# Shaping a nanobody against a STAS domain

The starting design was a 118-residue nanobody that set all three of its binding loops, CDR1, CDR2 and CDR3, against helices and adjoining loops of the sulfate transporter/antisigma-factor antagonist STAS protein from Planctomycetaceae. Every structure and outcome described here was computed, not measured.

Target sequence: MIQTSYETEVEADTIVVGFREISRFYCDGLGQELQAELEREEFARCKHILVDCEQLHYANSQFVEVLLRLSRLCEEKEGRFALCCLQDFLQQVFQVTRLESRWPVYASRDAALTELNGS

Starting nanobody: QVQLQESGGGLVQAGGSLRLSCAASGTTLSDYGNGWYRQAPGKEREFVATIITSELINYADSVKGRFTISRDNAKNTVYLQMNSLKPEDTAVYYCAVIGFTPSKPFYWGQGTQVTVSS

Backbone model:
Amino acid sequence: MIQTSYETEVEADTIVVGFREISRFYCDGLGQELQAELEREEFARCKHILVDCEQLHYANSQFVEVLLRLSRLCEEKEGRFALCCLQDFLQQVFQVTRLESRWPVYASRDAALTELNGS
Amino acid sequence: QVQLQESGGGLVQAGGSLRLSCAASGTTLSDYGNGWYRQAPGKEREFVATIITSELINYADSVKGRFTISRDNAKNTVYLQMNSLKPEDTAVYYCAVIGFTPSKPFYWGQGTQVTVSS
Repeated sequence: MIQTSYETEVEADTIVVGFREISRFYCDGLGQELQAELEREEFARCKHILVDCEQLHYANSQFVEVLLRLSRLCEEKEGRFALCCLQDFLQQVFQVTRLESRWPVYASRDAALTELNGS
Repeated sequence: QVQLQESGGGLVQAGGSLRLSCAASGTTLSDYGNGWYRQAPGKEREFVATIITSELINYADSVKGRFTISRDNAKNTVYLQMNSLKPEDTAVYYCAVIGFTPSKPFYWGQGTQVTVSS
């Protein structure tokens, strides 16, 4: 059985993307696959995307490219893009690269969804 | 084995320019975030600039408009162009590879000295 790299859920007007097992050895093509998945009709009514980072243990520039692609998809729908639940490692990466100034990062999924869906 | 080698530092008059280079071996820089940090005597190391992709570049407020980070993927080299240098820019400048693993989120170069005289 082929194990998927990510899970998707719909919460009101937000698509929540959670990554199952991100290896430091692959992110190639993931952005293209995920973008195609999120452009399907079943997600057409959702404007916002939340990346739930609770299971993310690794990051590189290819993963950040995935985030950039998702943020652009939100812009096309006039929606918002955010992250939540950064592990300590990713918090350090976001701080030292100043990525937290580009995309909102919430401490919890509930906090993120309240903000994304309540506006 | 990852190795980072900075070059291009030196002594320069205030208002002058320098271009720092960081050549990498044992890794592909474009797979990671890259950055420049600096440490003046008696101070903590501070953020200067990062490049993650050509569209995700960040600068410290103190250097915006004066410094430019760039990357040449063919040469596996990241650069810092420093213009309008001030005495307060005097520091050891370190290049970094960011996002390697949770136990080693950074690889640092040895540093290159930049001294700006008034």

Residues are numbered sequentially along each chain, without an antibody numbering scheme. In CDR1, Ser30 and Asp31 hydrogen-bonded through their backbones to target Ser61. In CDR2, Ile52 and Leu56 lay against a patch around target Leu99, and Glu55 formed a salt bridge with target Arg72. CDR3 covered target Phe89, Val96 and Thr97, while binder Tyr37, Thr50 and Asn58 hydrogen-bonded to the target backbone at Val96 or Thr97. Each candidate was made by mutating the running best nanobody and was then compared with it.

## The loops around target Tyr58 and Glu65

In the first candidate, phenylalanine 100 to leucine in CDR3 was computed to be unfavorable. Phe100 had only grazed target Tyr58 and Phe89, yet the mutant could not be placed confidently on the target. Such light contacts did not explain the loss.

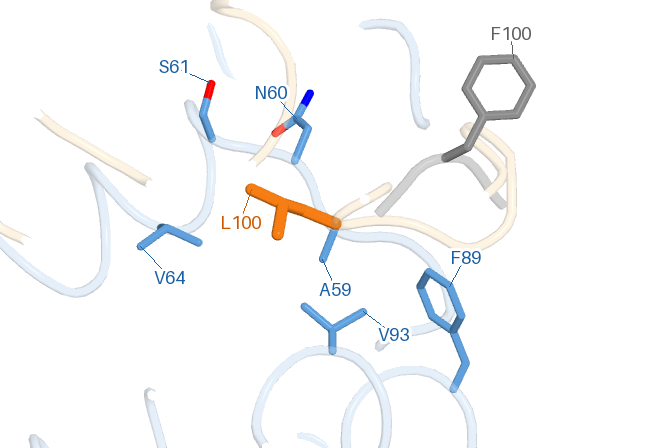
Phenylalanine 100 to leucine, laid onto the earlier pose, with the old side chain gray, the new one orange, and target residues including Ala59, Phe89 and Val93 blue. Here and below, any dashes link polar atoms that lie close in one sampled model; the text counts only contacts that most of the models share.

Threonine 53 to serine in CDR2 left the ranking about level and was not kept. Thr53 had brushed target Glu65 and Leu68, whereas serine made no steady contact, so the missing methyl group had probably contributed little.

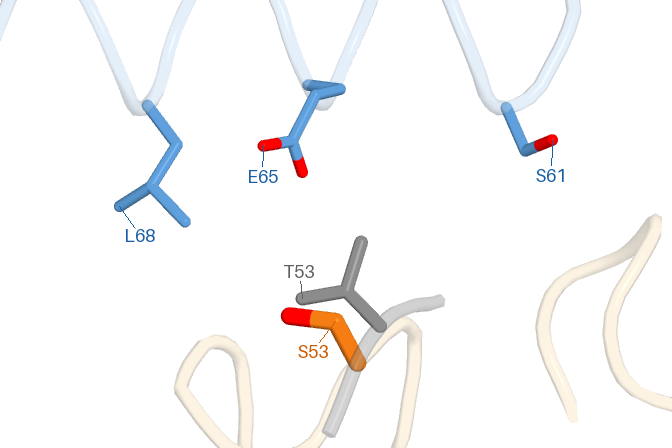
Threonine 53 to serine, with target Ser61, Glu65 and Leu68.

With phenylalanine 100 to isoleucine, the design ranked lower. As with leucine, no reliable pose emerged. Both replacements are hydrophobic, which suggested that the size or flat shape of the ring mattered.

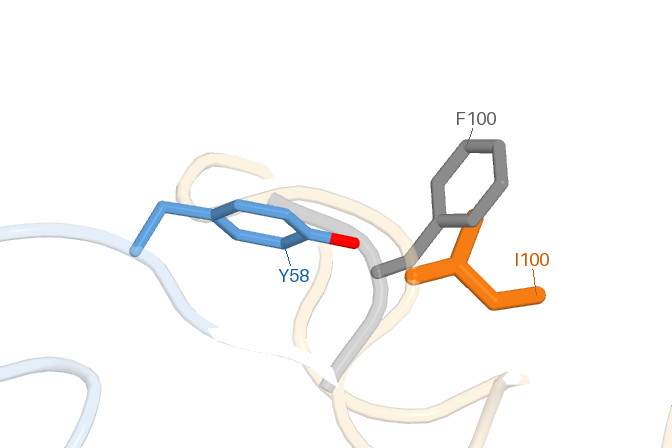
Phenylalanine 100 to isoleucine, with target Tyr58.

Tyrosine 32 to phenylalanine in CDR1 was computed to be neutral, and the starting design remained the running best. Both rings lightly touched target Tyr58 and Ser61, and phenylalanine also grazed target Arg24. The hydroxyl appeared dispensable.

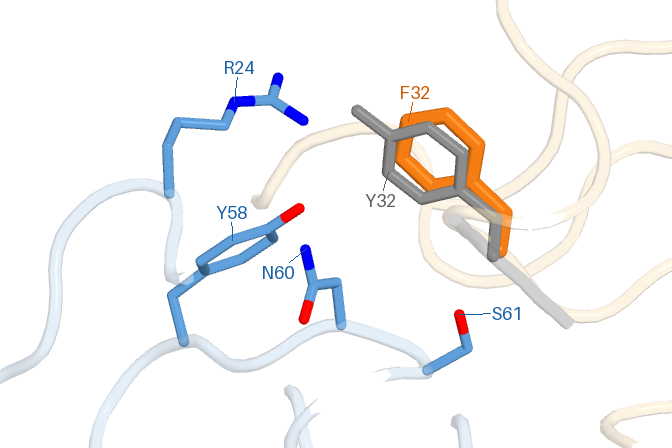
Tyrosine 32 to phenylalanine, with target Arg24, Tyr58 and Ser61.

## CDR1 and the surface around target Thr97

Glycine 33 to alanine in CDR1 ranked higher and became the running best. Glycine had made no steady contact, while alanine just reached target Thr97, which binder Ile52 no longer packed against. Binder Ile57 and Asn58 gained hydrogen bonds to target Arg102, and Phe100 settled against target Ala59. Alanine restricts a backbone more than glycine does, so it may have helped by steadying the loop.

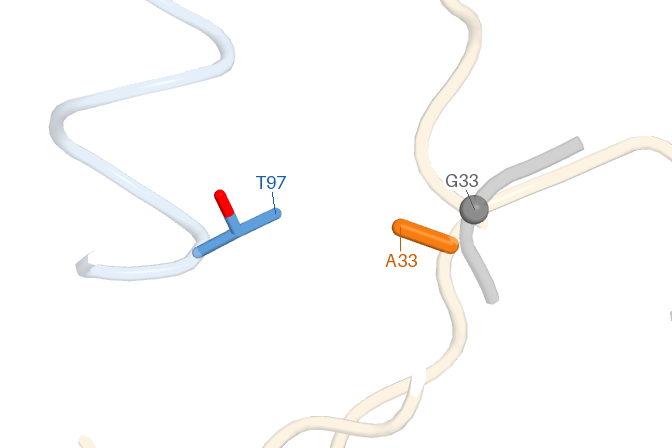
Glycine 33 to alanine, with target Thr97.

Next door, tyrosine 32 to asparagine was computed to be favorable and was carried forward. In this background neither side chain held a steady contact with the target, leaving the gain unexplained.

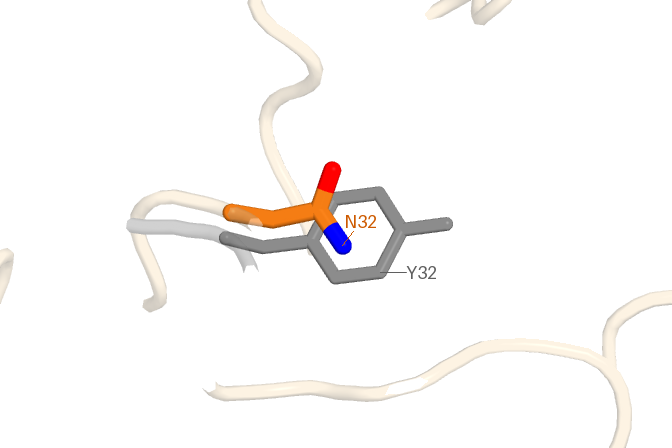
Tyrosine 32 to asparagine, with no target residue near enough to draw.

Alanine 33 to tyrosine, combined with asparagine 58 to phenylalanine in CDR2, ranked lower and was dropped. Tyr33 reached much farther than alanine, hydrogen-bonding to the backbone of target Ala59 and Asn60 and packing against a surface that included Val64 and Val93. However, binder Phe100 lost its packing on target Ala59. Binder Phe58 lay against target Arg98, Leu99 and Arg102 but gave up asparagine's hydrogen bonds to target Thr97 and Arg102. Either mutation could have been responsible, and a well-connected new side chain had not guaranteed a better design.

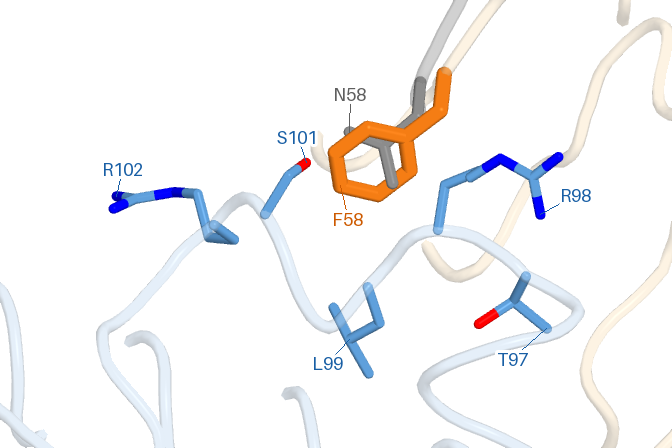
Asparagine 58 to phenylalanine, with target Thr97, Arg98, Leu99 and Arg102.

## CDR3 and the helix bearing target Val93

The next candidate joined serine 54 to alanine in CDR2 with glycine 99 to aspartate, proline 105 to leucine and phenylalanine 106 to glutamine in CDR3; it was computed to be unfavorable and was set aside. Positions 54 and 105 made no steady contact before or after, and position 99 still only skimmed target Val93. Phe106 had covered target Gln92, Val93 and Val96, whereas glutamine scarcely reached Val96, and binder Ile98 lost its packing on target Thr97. Removing a ring from this largely nonpolar patch was a plausible cause, though it was not tested alone.

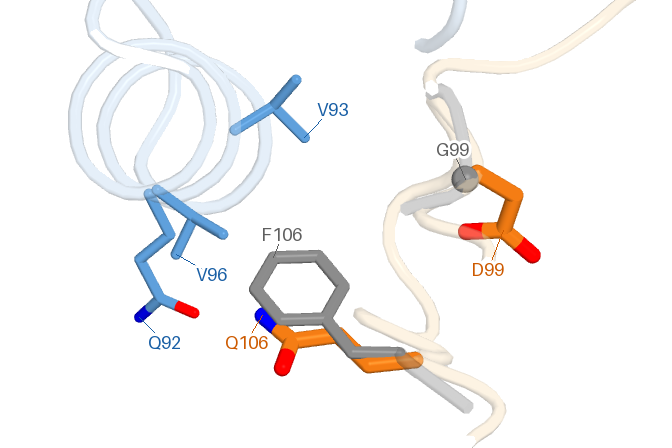
Phenylalanine 106 to glutamine and glycine 99 to aspartate, with target Gln92, Val93 and Val96.

Isoleucine 52 to valine in CDR2, together with glycine 99 to tyrosine, threonine 101 to isoleucine and proline 105 to leucine in CDR3, ranked higher, and all four entered the running best. Val52 kept contact with target Val64 and exchanged Leu99 for Thr97. Binder Tyr99 merely grazed target Val93, and Ile101 rested on target Tyr58, as their predecessors had. This time Leu105 packed against target Gln92, Val93 and Val96, a good match for an aliphatic side chain. That packing may have helped offset the hydrogen bonds that binder Ile57 and Asn58 lost to target Arg102, but no single mutation could be credited. What leucine touched evidently depended on the surrounding sequence.

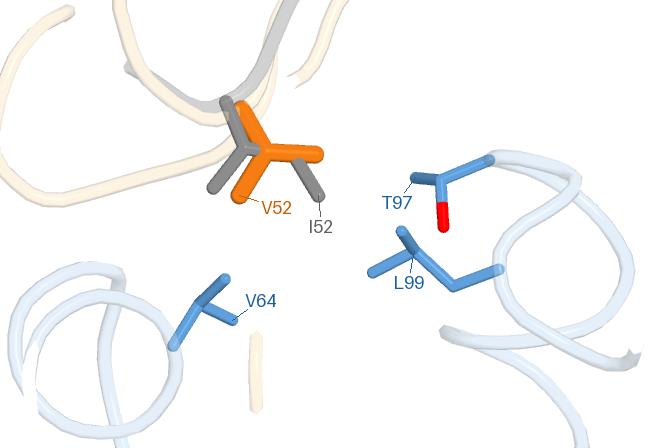
Isoleucine 52 to valine, with target Val64, Thr97 and Leu99.

## CDR2 and CDR3 around target Val64

Pairing threonine 53 to serine with leucine 56 to alanine in CDR2 made little difference to the ranking, and neither was retained. Ser53 kept threonine's packing on target Glu65 and added a hydrogen bond to it. Ala56 only brushed target Val64, Leu68, Leu99 and Arg102, where leucine had packed closely. New contacts, including one between binder Val52 and target Ser61, may have compensated.

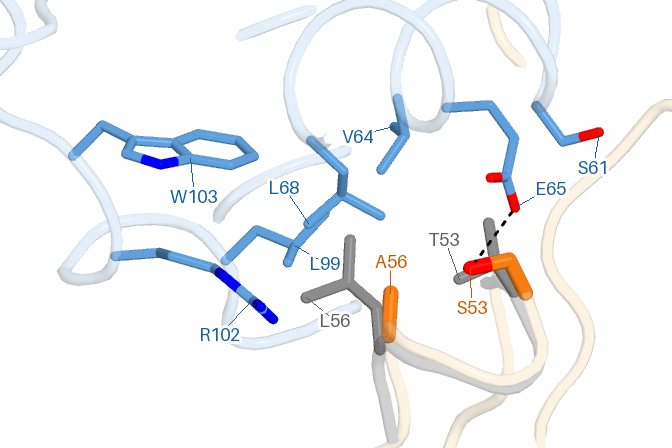
Leucine 56 to alanine and threonine 53 to serine, with target Val64, Glu65, Leu68, Leu99 and Arg102.

A candidate carrying leucine 56 to asparagine and phenylalanine 100 to arginine ranked far lower and was discarded. It had no confidently predicted pose. In the running best, Phe100 by now packed against target Ala59, Asn60, Ser61, Val64 and Val93, with a backbone-to-backbone hydrogen bond to Ala59. Putting a charge there and a polar amide in place of Leu56 probably disturbed hydrophobic packing, although the two effects could not be separated.

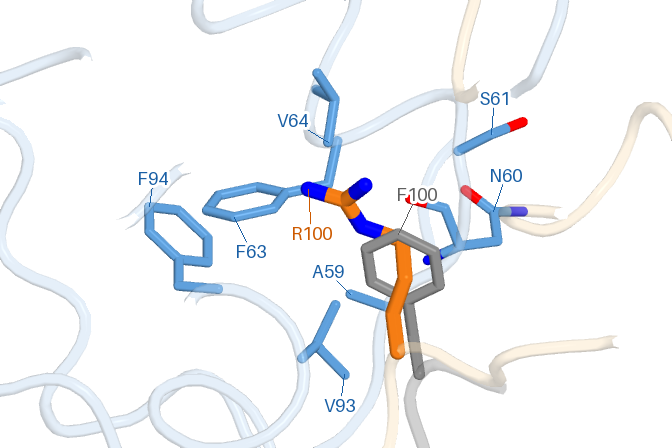
Phenylalanine 100 to arginine, laid onto the earlier pose, with target Ala59, Asn60, Ser61, Val64 and Val93.

Valine 52 to leucine, threonine 53 to glycine and isoleucine 57 to leucine in CDR2, plus phenylalanine 100 to leucine, were together computed to be strongly unfavorable and were not kept. Leu52 lost target Thr97, and Gly53 hardly touched target Glu65. Leu100 held on to target Ala59 and Asn60 but no longer packed on Ser61, Val64 or Val93. Binder Asp31 also lost its backbone bond to target Ser61. New hydrogen bonds from CDR2 to target Glu65 and Arg102 apparently could not make up for the thinner packing.

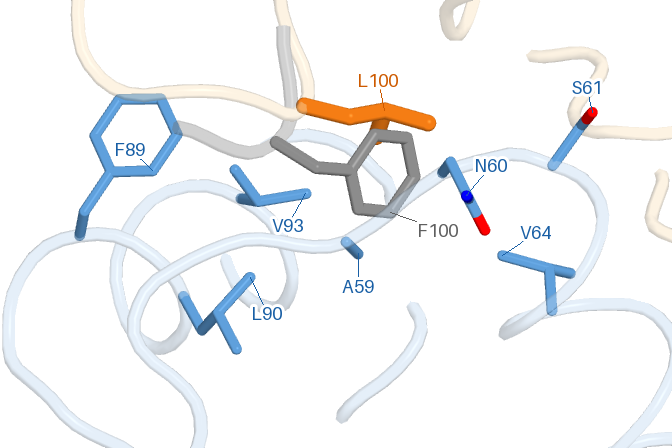
Phenylalanine 100 to leucine, with target Ala59, Asn60, Ser61, Val64 and Val93.

Tyrosine 99 to phenylalanine in CDR3 ranked about the same, so tyrosine stayed. Either ring made only glancing contact with target Val93, suggesting that the hydroxyl had little role at the interface.

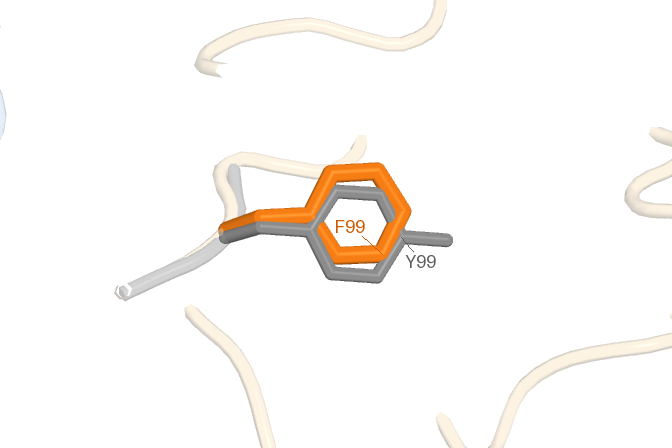
Tyrosine 99 to phenylalanine, with no target residue close enough to show.

## The patches around target Leu99 and Tyr58

Leucine 56 to phenylalanine with isoleucine 101 to valine was computed to be favorable and became the running best. Phe56 kept target Leu99 and Arg102, left Val64 and Leu68, and gained Arg98, while binder Thr53 picked up target Val64. Val101 packed on target Tyr58 as isoleucine had. An aromatic ring can lie well against both leucine and arginine side chains, which may explain the gain, but the mutation was not isolated. The improvement came despite the loss of hydrogen bonds from binder Tyr37 and Thr50 to the target backbone.

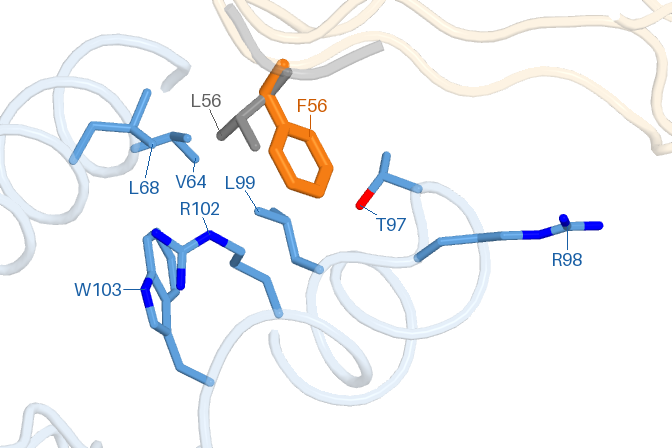
Leucine 56 to phenylalanine, with target Val64, Leu68, Arg98, Leu99 and Arg102.

Proline 102 to leucine in CDR3 ranked lower, and proline was retained. It had packed against target Tyr58 and Phe89, whereas leucine lay on Asp88 and Phe89. Nearby, binder Phe100 gained contact with target Leu90 but lost its backbone hydrogen bond to Ala59. The rigid proline may have held the loop in a shape that supported this bond.

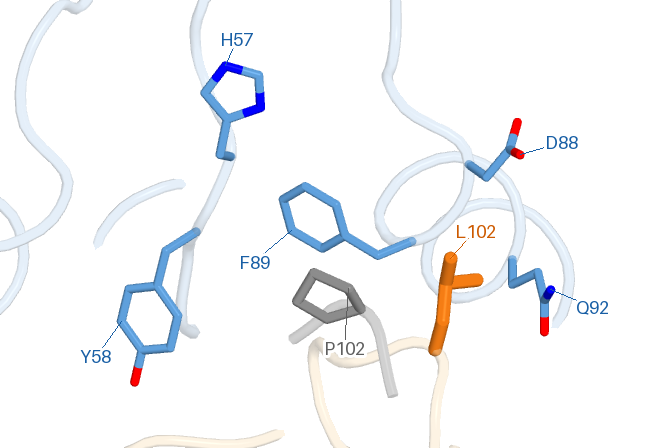
Proline 102 to leucine, with target Tyr58, Asp88 and Phe89.

Mutations across all three loops, aspartate 31 to isoleucine, threonine 50 to glutamine, phenylalanine 100 to isoleucine and valine 101 to alanine, were jointly computed to be unfavorable and were not adopted. Ile31 preserved the backbone bond to target Ser61, and Gln50 replaced a light touch with a hydrogen bond to the backbone of target Val96. Ile100 made a backbone hydrogen bond to target Tyr58 but lost all of phenylalanine's contacts, and Ala101 only grazed target Tyr58 and Phe89. Binder Ile98 also lost its packing on target Val96 and Thr97. Reduced CDR3 packing was the likeliest explanation, consistent with the earlier replacements of Phe100.

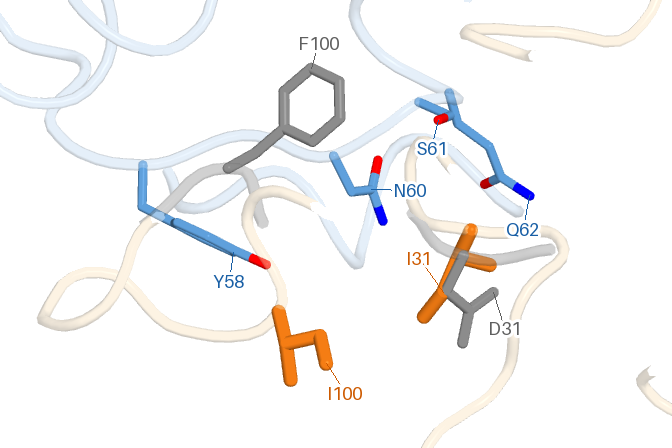
Phenylalanine 100 to isoleucine and aspartate 31 to isoleucine, with the old binder laid onto the new pose beside target Tyr58, Asn60, Ser61 and Gln62.

## The whole interface

The best design overall was the candidate that introduced Phe56 and Val101, and it also carried Asn32, Ala33, Val52, Tyr99 and Leu105. It ranked far higher than the starting nanobody, and its interface was predicted with confidence.

Final nanobody: QVQLQESGGGLVQAGGSLRLSCAASGTTLSDNANGWYRQAPGKEREFVATIVTSEFINYADSVKGRFTISRDNAKNTVYLQMNSLKPEDTAVYYCAVIYFVPSKLFYWGQGTQVTVSS

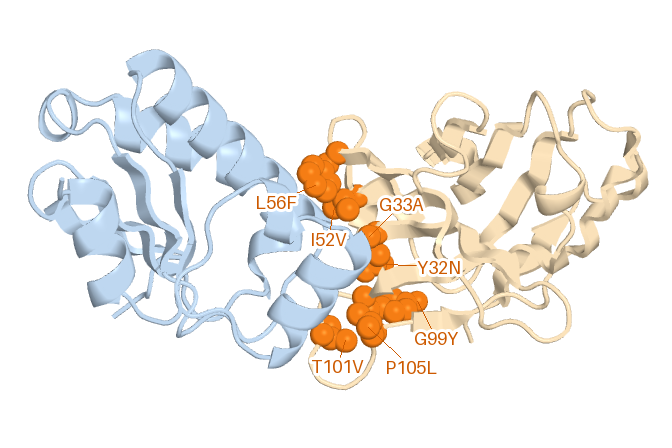
The final complex, with the target pale blue, the binder pale orange, and side chains that differ from the start as orange spheres.

The predictions favored a binder whose CDR3 laid nonpolar side chains across the target. Phenylalanine at position 100, spanning target Ala59 to Ser61, Val64 and Val93, was the clearest preference: every candidate that replaced it ranked lower, including two single mutations. Beside it, the favored design placed Val101 and Pro102 against target Tyr58, with the proline also on Phe89, and gathered Ile98, Leu105 and Phe106 around target Val96.

In CDR2, the predictions favored a compact Val52 against target Val64 and Thr97 and an aromatic Phe56 against target Arg98, Leu99 and Arg102, although both arrived with other mutations. Polar contacts persisted from binder Glu55 to target Arg72, from binder Asn58 to the backbone of target Thr97, and from the CDR1 backbone to target Ser61. CDR1 itself ranked higher with asparagine at 32 and alanine at 33, despite little direct contact.

The changes to avoid were replacing Phe100 and exchanging Pro102 for leucine. With less certainty, because they came in groups, the predictions also disfavored polar side chains at binder positions 56 and 106, and aromatic rings at 33 and 58 together. Several lower-ranked candidates gained hydrogen bonds while losing packing, which suggested that on this surface close nonpolar contact should be preserved first.